Client: The target is a DUF982 domain-containing protein from the Rhizobium/Agrobacterium group: MQTPWTKPVVVAVGEPPVETTVATTQGASWALIEDWPIEEGPALLRALAMCTGVLERKNKPDEARSAFVEAAREAGVLVSA

The starting nanobody is: DVQLVESGGGLVQPGGSLRLSCVASGFSIRGRVMGWVRQAPGKGLEWVSYIIKNVLIRYADSVEGRFAISRDNAKNTLYLQMNRLKPEDTAVYYCAKEYTLNLGEPGKSMEIAGQGTQVTVSS

Predicted starting complex, target first:
Amino acid sequence: MQTPWTKPVVVAVGEPPVETTVATTQGASWALIEDWPIEEGPALLRALAMCTGVLERKNKPDEARSAFVEAAREAGVLVSA
Amino acid sequence: DVQLVESGGGLVQPGGSLRLSCVASGFSIRGRVMGWVRQAPGKGLEWVSYIIKNVLIRYADSVEGRFAISRDNAKNTLYLQMNRLKPEDTAVYYCAKEYTLNLGEPGKSMEIAGQGTQVTVSS
């Protein structure tokens, strides 16, 4: 069961970039895979690993949120956290 | 129009190596989780590996340390380097794509679309 994050994150992703509100770990996973402007990076790796761990019930949702914010900074797409 | 064309299989002795390729057409692999599944004679499909972007890679326990998945998004091609092959690796190998809807269970949502490539490991 997927718990919404207590505070959503807004990123500008896609082609052309569109402000997208991300409120769940599944939503973050979709953005990281489908719409992310870079294909590698340490923050991207950590975010994918943390999101997968939440979906497998091994990590807490706020850990995935924190990693997602770092990945968004790395990719230059963070609008608000 | 979606096609996945696997190649690179063959007959090898135990301990040998093969490199499989999968060329995709009709879609871009860039926005997808890609992976490999295999089917031994008389068995069901067994998940082998997946790769997310160019950064997150997972393997089945039976092949970890021996196989290496990679992708080339510019060539729309997925690869599987298979080393130290064992008779138990004998199977038809298929590349697969996943809808990006459920990362927690990647083996359950992976789809094959090609004919596969036969790998036979025998003395």

Consultant: All the structures and binding outcomes here are computed, not measured.

Client: With each chain numbered sequentially, binder R30 forms a salt bridge with target E39 and a hydrogen bond to the backbone of target W36. Should R30Q go into affinity maturation?

Consultant: It's optional; predicted binding seems unaffected, so the starting design remains the current lead. Glutamine gives up both interactions but hydrogen-bonds to target E39, which may compensate.

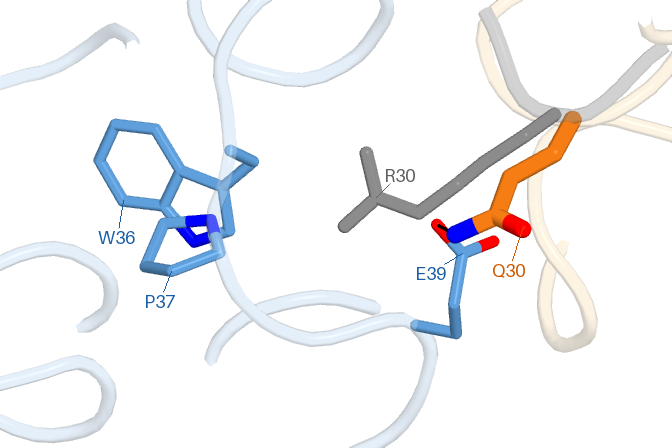
R30Q beside target W36, P37 and E39, with the old side chain gray, the new one orange and target residues blue. Here and below, any dashes link polar atoms that lie close in one sampled model; the discussion ignores those that don't recur across predictions.

Client: Binder R32 only grazes target I33. Would R32N bind less well than the current lead?

Consultant: No, it is predicted to bind about as well, and we keep R32. Asparagine also just brushes target I33, so this side chain probably contributes little.

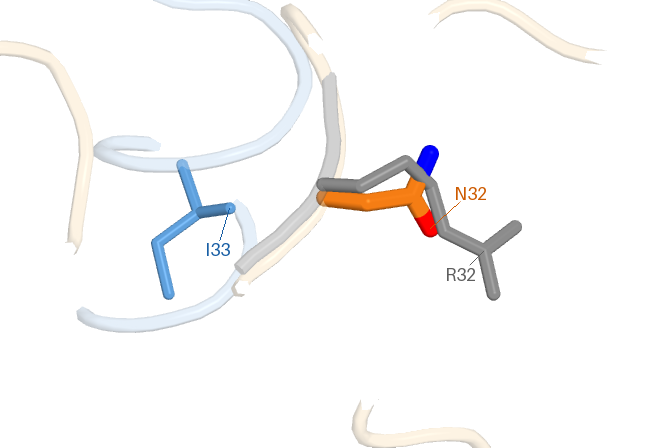
R32N beside target I33.

Client: Binder G104 has marginal contact with target L55 and E56. Is binding preserved, improved or reduced following G104R?

Consultant: Preserved, in the prediction, and the lead is unchanged. The arginine lands near the like charge of target R57 and finds no favorable partner, apparently at little cost.

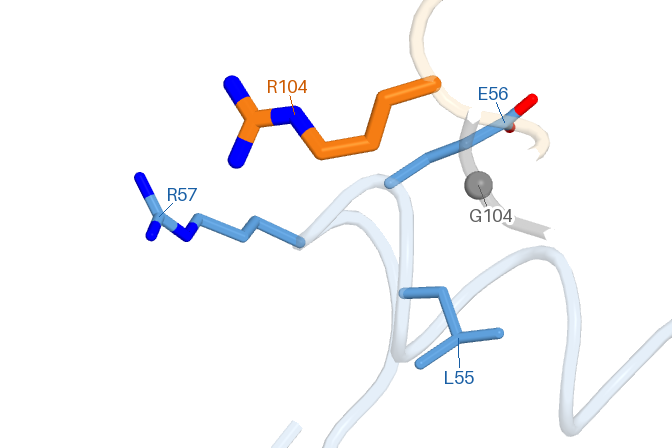
G104R near target L55, E56 and R57.

Client: Binder L56 rests against L45 and L48 on a target helix. Can you tell me how binding shifts, if at all, with L56Y?

Consultant: Predicted binding shifts upward, making this the current lead. Tyrosine keeps both contacts and reaches target A49 and T52. Its ring probably helps by covering more of this largely nonpolar helix face.

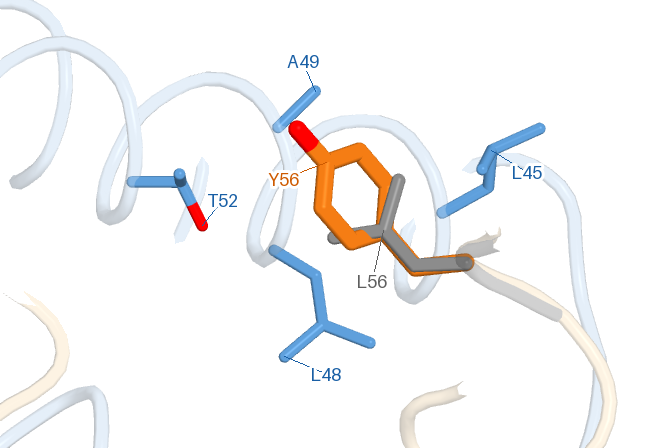
L56Y against target L45, L48, A49 and T52.

Client: Binder N54 lies against target loop residues E39 and E40, with a backbone-to-backbone hydrogen bond to the former. Should N54R go forward?

Consultant: No; it seems to undermine modelled binding, so N54 stays. Arginine keeps the backbone bond and trades packing against target E40 for a salt bridge. That charge pair may not repay the cost of ordering a long side chain.

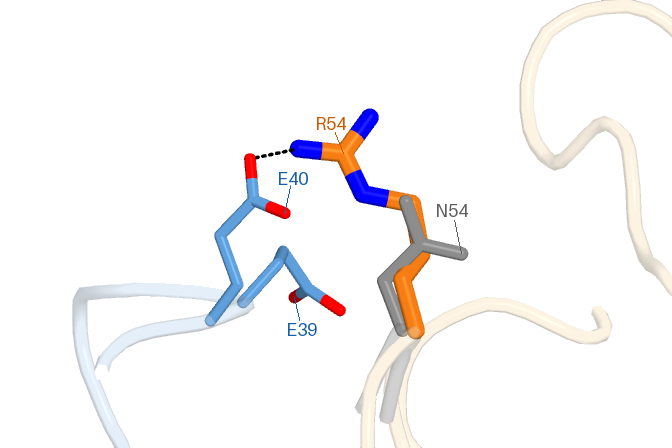
N54R beside target E39 and E40.

Client: Binder R30 pairs with target E39, while binder I52 nestles against target I33 and L48. Would R30H with I52F bind less well than the current lead?

Consultant: Yes, far less well by prediction, and both are dropped. No reliable bound arrangement emerges. Phenylalanine may crowd the helices and histidine may forfeit the salt bridge, but this step cannot separate them.

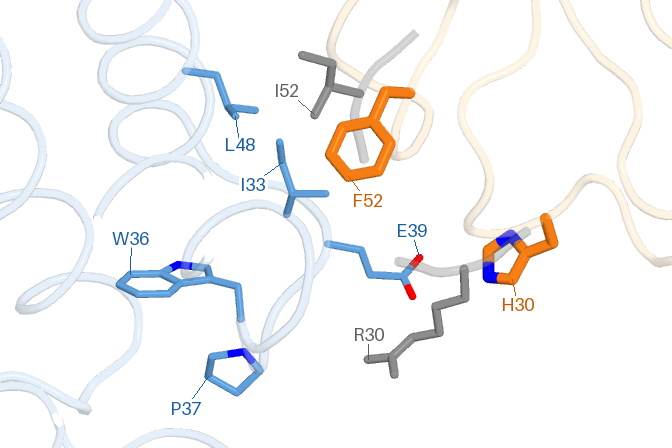
R30H and I52F with target I33, W36, P37, E39 and L48.

Client: Binder V55 touches target L44 and L45, and binder L103 touches target L55. Is binding preserved, improved or reduced following V55K with L103I?

Consultant: Greatly reduced, the model says, so neither is kept. There is no trustworthy complex to inspect. A lysine charge against leucines is a plausible problem, though either mutation could contribute.

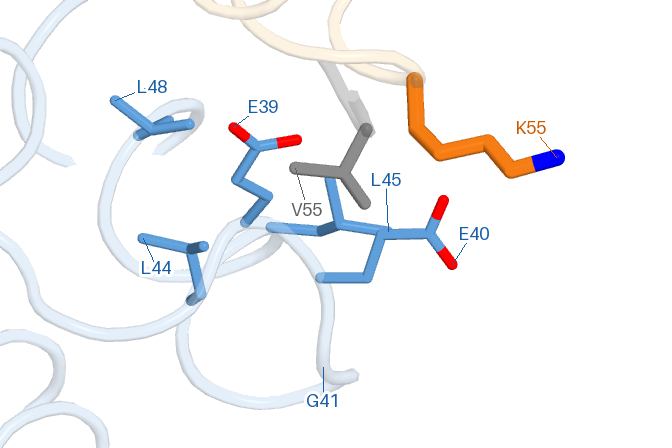
V55K near target E39, E40, L44 and L45.

Client: Binder G31 scarcely reaches target I33 and E34, and binder L103 still leans on target L55. How does binding shift with G31R plus L103V?

Consultant: It shifts sharply upward in the prediction, and both join the current lead. Binder R31 forms salt bridges with target E34 and D35 and hydrogen-bonds to the E34 backbone, while binder V103 keeps the leucine contact. Binder K53 also gains target L44, and binder Y56 hydrogen-bonds to target T52. Matching the acidic patch looks the likeliest reason, but neither mutation is tested alone.

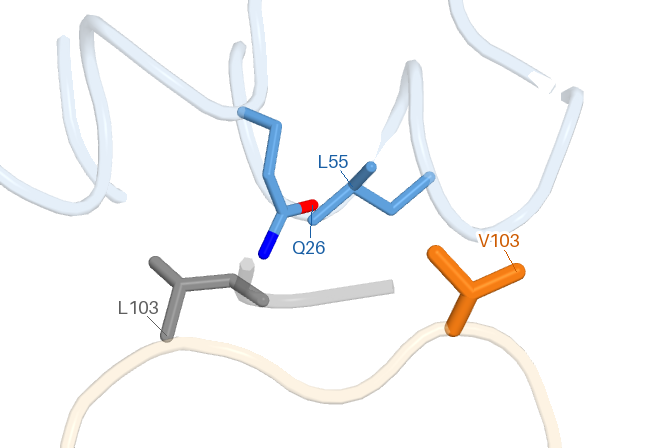
L103V near target Q26 and L55, with the old binder laid onto the new pose.

Client: Binder V55 sits against target E40, L44 and L45. Does V55S belong in the maturation round?

Consultant: No; it is expected to weaken binding, so valine stays. Serine still touches both leucines and hydrogen-bonds to the target E39 backbone, but the target E40 contact goes, as does binder Y56's bond to target T52. A small polar group probably suits these leucines less well.

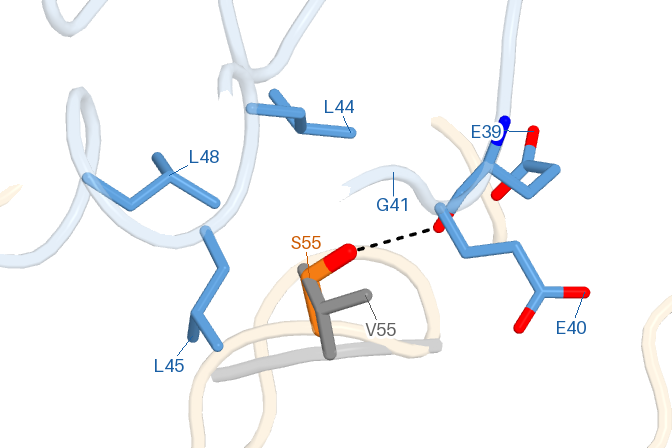
V55S near target E39, E40, L44 and L45.

Client: Binder I52 contacts target I33 and L48, and binder Y99 skims that same I33. Would I52V with Y99W bind less well than the current lead?

Consultant: No, about as well by prediction, and the lead stands. The shorter valine loses target I33, while tryptophan only brushes target W30, I33 and E34. Binder L101 gains target I33 and C51, and binder T100 replaces it in hydrogen-bonding to target Q26. These gains and losses may cancel.

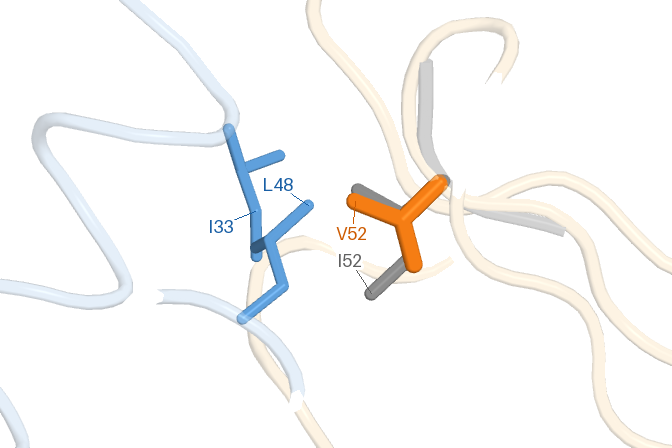
I52V beside target I33 and L48.

Client: Binder Y56 covers the target helix and hydrogen-bonds to its T52. Binder L101 touches target S29 and T52, and its backbone bonds to target Q26. Is binding preserved, improved or reduced following Y56F with L101N?

Consultant: Computed binding is reduced, so neither carries forward. Phenylalanine keeps the packing but lacks the hydrogen-bonding hydroxyl. Asparagine swaps leucine's partners for contact with target I33 and a hydrogen bond to target E34. Either change could explain the decline.

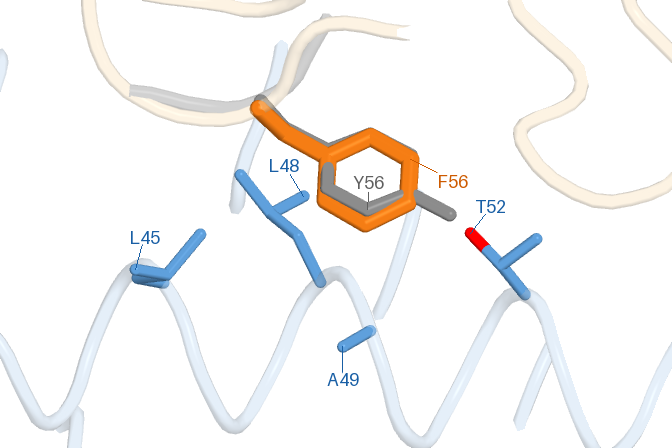
Y56F against target L45, L48, A49 and T52.

Client: Binder Y56 spans target L45, L48, A49 and T52. Which way does binding move, if at all, with Y56T?

Consultant: Steeply downward in the model, and we keep tyrosine. Threonine hardly reaches the two leucines, and binder I52 loses target I33, although binder L101 gains some packing. A hydroxyl apparently cannot substitute for the ring's reach.

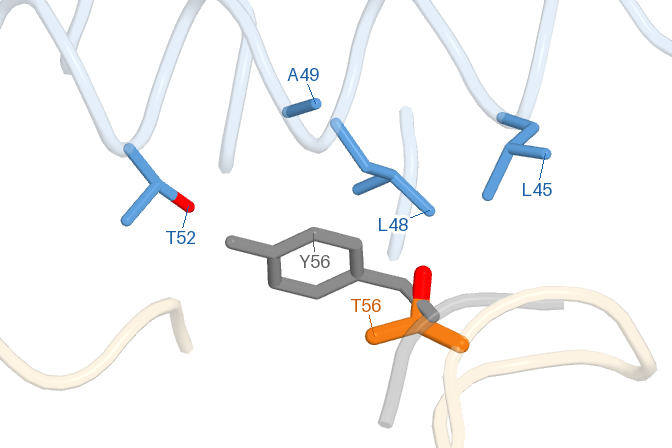
Y56T near target L45, L48, A49 and T52.

Client: Binder R30 engages target E39 and the target W36 backbone, while binder V55 meets target E40, L44 and L45. Should R30Y with V55F go into maturation?

Consultant: No; the pair seems to undermine predicted binding severely, and the model cannot place the binder with confidence. Since glutamine is tolerated at binder position 30, crowding by phenylalanine is a reasonable suspicion, but tyrosine could also interfere.

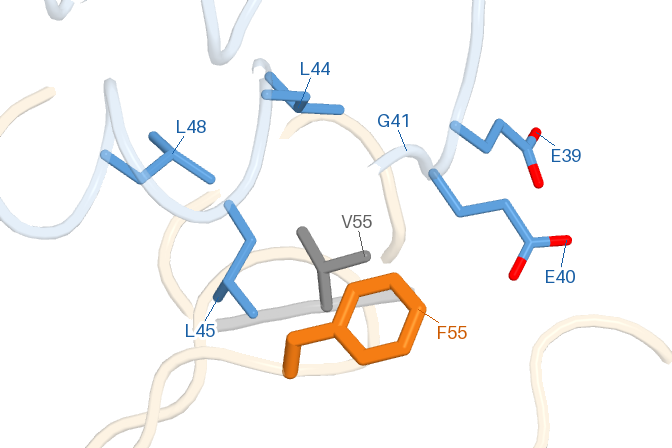
V55F near target E39, E40, L44 and L45.

Client: Binder K53 bonds to the target I33 backbone, touches target L44 and forms a salt bridge with target E39. Binder R58 pairs with target E56. Would K53N with R58K bind less well than the current lead?

Consultant: Yes, it is predicted to bind much less well, so both are set aside. No dependable pose results. Asparagine lacks lysine's length and charge, and lysine may not reproduce arginine's geometry, so the cause is unresolved.

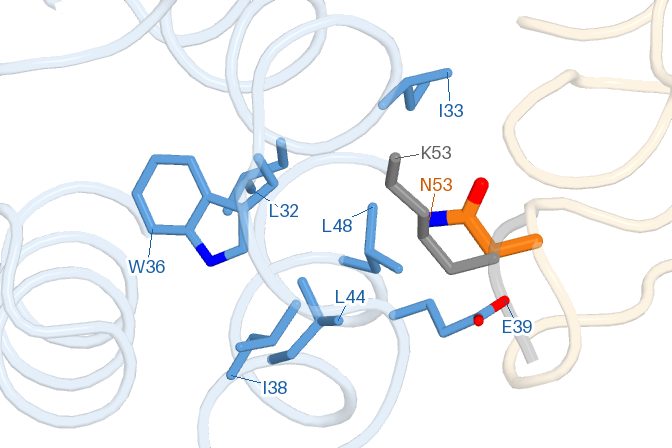
K53N among target I33, W36, E39 and L44.

Client: Binder R32 lightly contacts target I33 and E34, and binder Y56 lies along the target helix from L45 to T52. Is binding preserved, improved or reduced following R32S with Y56W?

Consultant: Strongly reduced in the prediction, leaving the lead unchanged. Serine still grazes target I33, and tryptophan covers the same helix residues without the hydrogen bond. Binder R58 loses its salt bridge to target E56, and binder L101 loses target S29. The larger ring may displace its neighbors, though R32S could contribute.

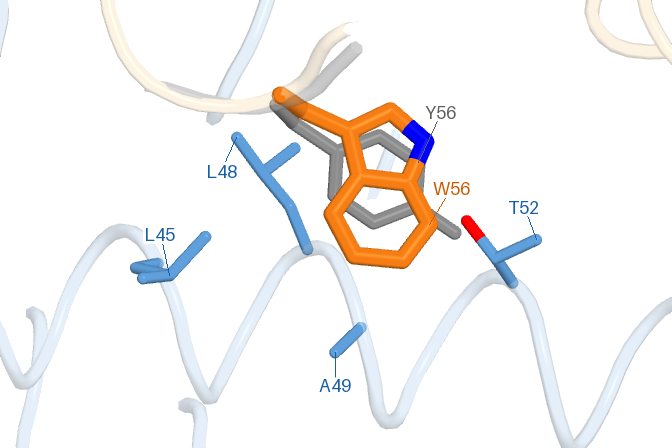
Y56W against target L45, L48, A49 and T52.

Client: Binder T100 rests on target W30. Can you say whether binding shifts with T100S?

Consultant: Modelled binding shifts downward, so threonine stays. Serine keeps that contact, while binder Y56 loses its bond to target T52. Threonine's methyl may steady the binder loop, but the local contacts don't explain the drop.

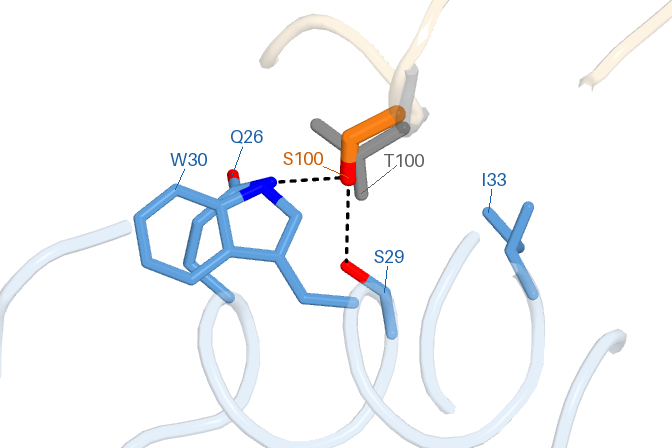
T100S near target Q26, S29, W30 and I33.

Client: Binder N54 still pairs backbones with target E39 and touches target E40. Is N54Y one to take forward?

Consultant: No; it is expected to weaken binding. The backbone bond survives and binder V103 gains target T52, but the target E40 contact and binder Y56's hydrogen bond disappear. Taken with N54R, this suggests that large side chains fit poorly here.

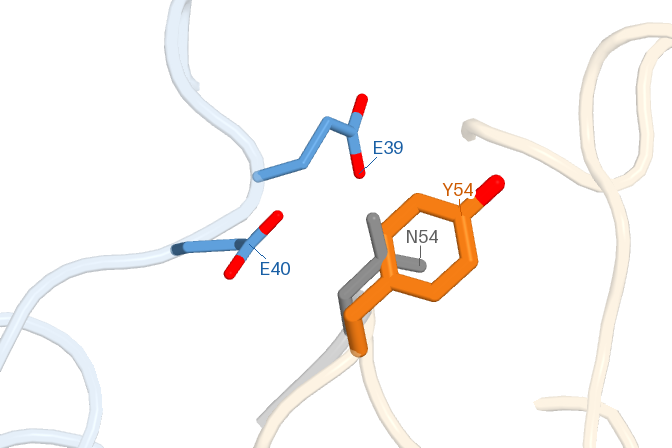
N54Y beside target E39 and E40.

Client: Binder Y99 just reaches target I33, and binder V103 contacts target L55. Would Y99W with V103P bind less well than the current lead?

Consultant: No, it is predicted to bind better and becomes the current lead. Tryptophan settles against target E34, and proline retains target L55. Proline may stiffen the loop while tryptophan adds surface. Y99W brings no predicted gain alongside I52V, so it cannot simply take the credit.

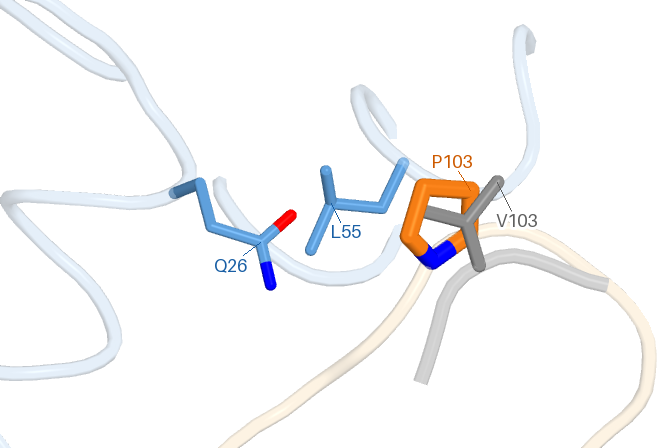
V103P near target Q26 and L55.

Client: Binder V55 contacts target E40, L44 and L45, and binder T100 now both touches target W30 and bonds to its backbone. Is binding preserved, improved or reduced following V55F with T100L?

Consultant: Heavily reduced by prediction, and neither is adopted. No convincing complex forms in the model. Leucine has no hydroxyl for hydrogen bonding, and both pairs containing V55F fare badly, which suggests crowding without proving it.

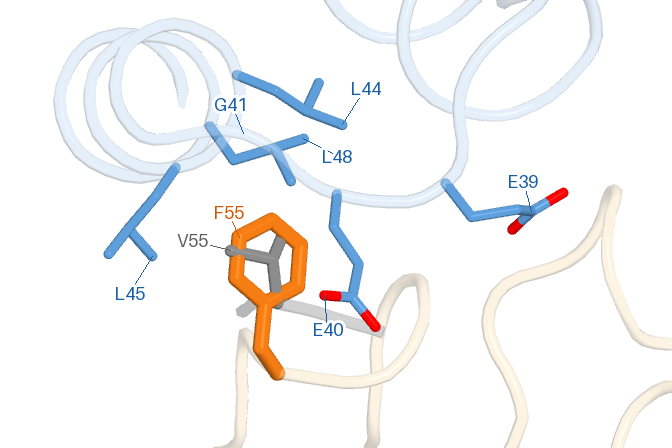
V55F beside target E40, G41, L44 and L45.

Client: Which design comes out best overall?

Consultant: The one carrying G31R, L56Y, Y99W and L103P, which has a confidently modelled interface and is predicted to bind far better than the start: DVQLVESGGGLVQPGGSLRLSCVASGFSIRRRVMGWVRQAPGKGLEWVSYIIKNVYIRYADSVEGRFAISRDNAKNTLYLQMNRLKPEDTAVYYCAKEWTLNPGEPGKSMEIAGQGTQVTVSS

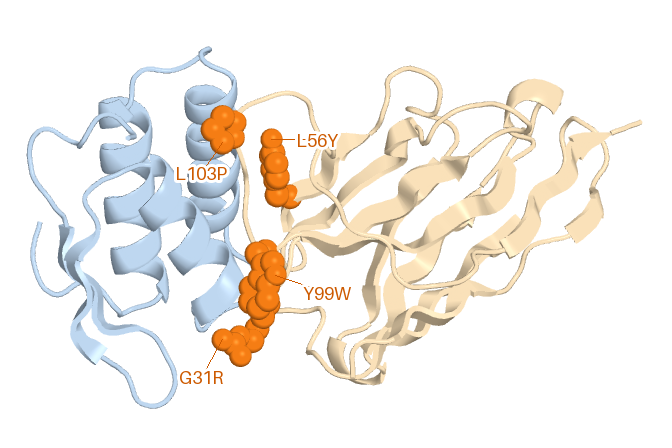
The whole final complex, with the target pale blue, the binder pale orange and side chains that differ from the start as orange spheres.

Client: What does this target want from a binder?

Consultant: The predictions favor positive charges facing its acidic residues: binder R31 at target E34 and D35, binder R30, K53 and R71 around target E39, and binder R58 at target E56. Glutamine can stand in at binder position 30, and extra charge brings no benefit at 54 or 104.

Along the target's nonpolar helix surfaces, they favor aliphatic binder residues, I52 and V55, with tyrosine at 56. Binder N54 suits the backbone pairing with the target loop. The binder stretch of W99, T100, L101, N102 and P103 completes the interface around target Q26, W30, E34 and L55.

On the binder, the predictions argue against large residues at 54, serine at 55 or 100, and threonine at 56. Less certainly, since the evidence comes from paired mutations, they discourage phenylalanine at 52 or 55, lysine at 55, other aromatics at 56, and giving up K53 or L101.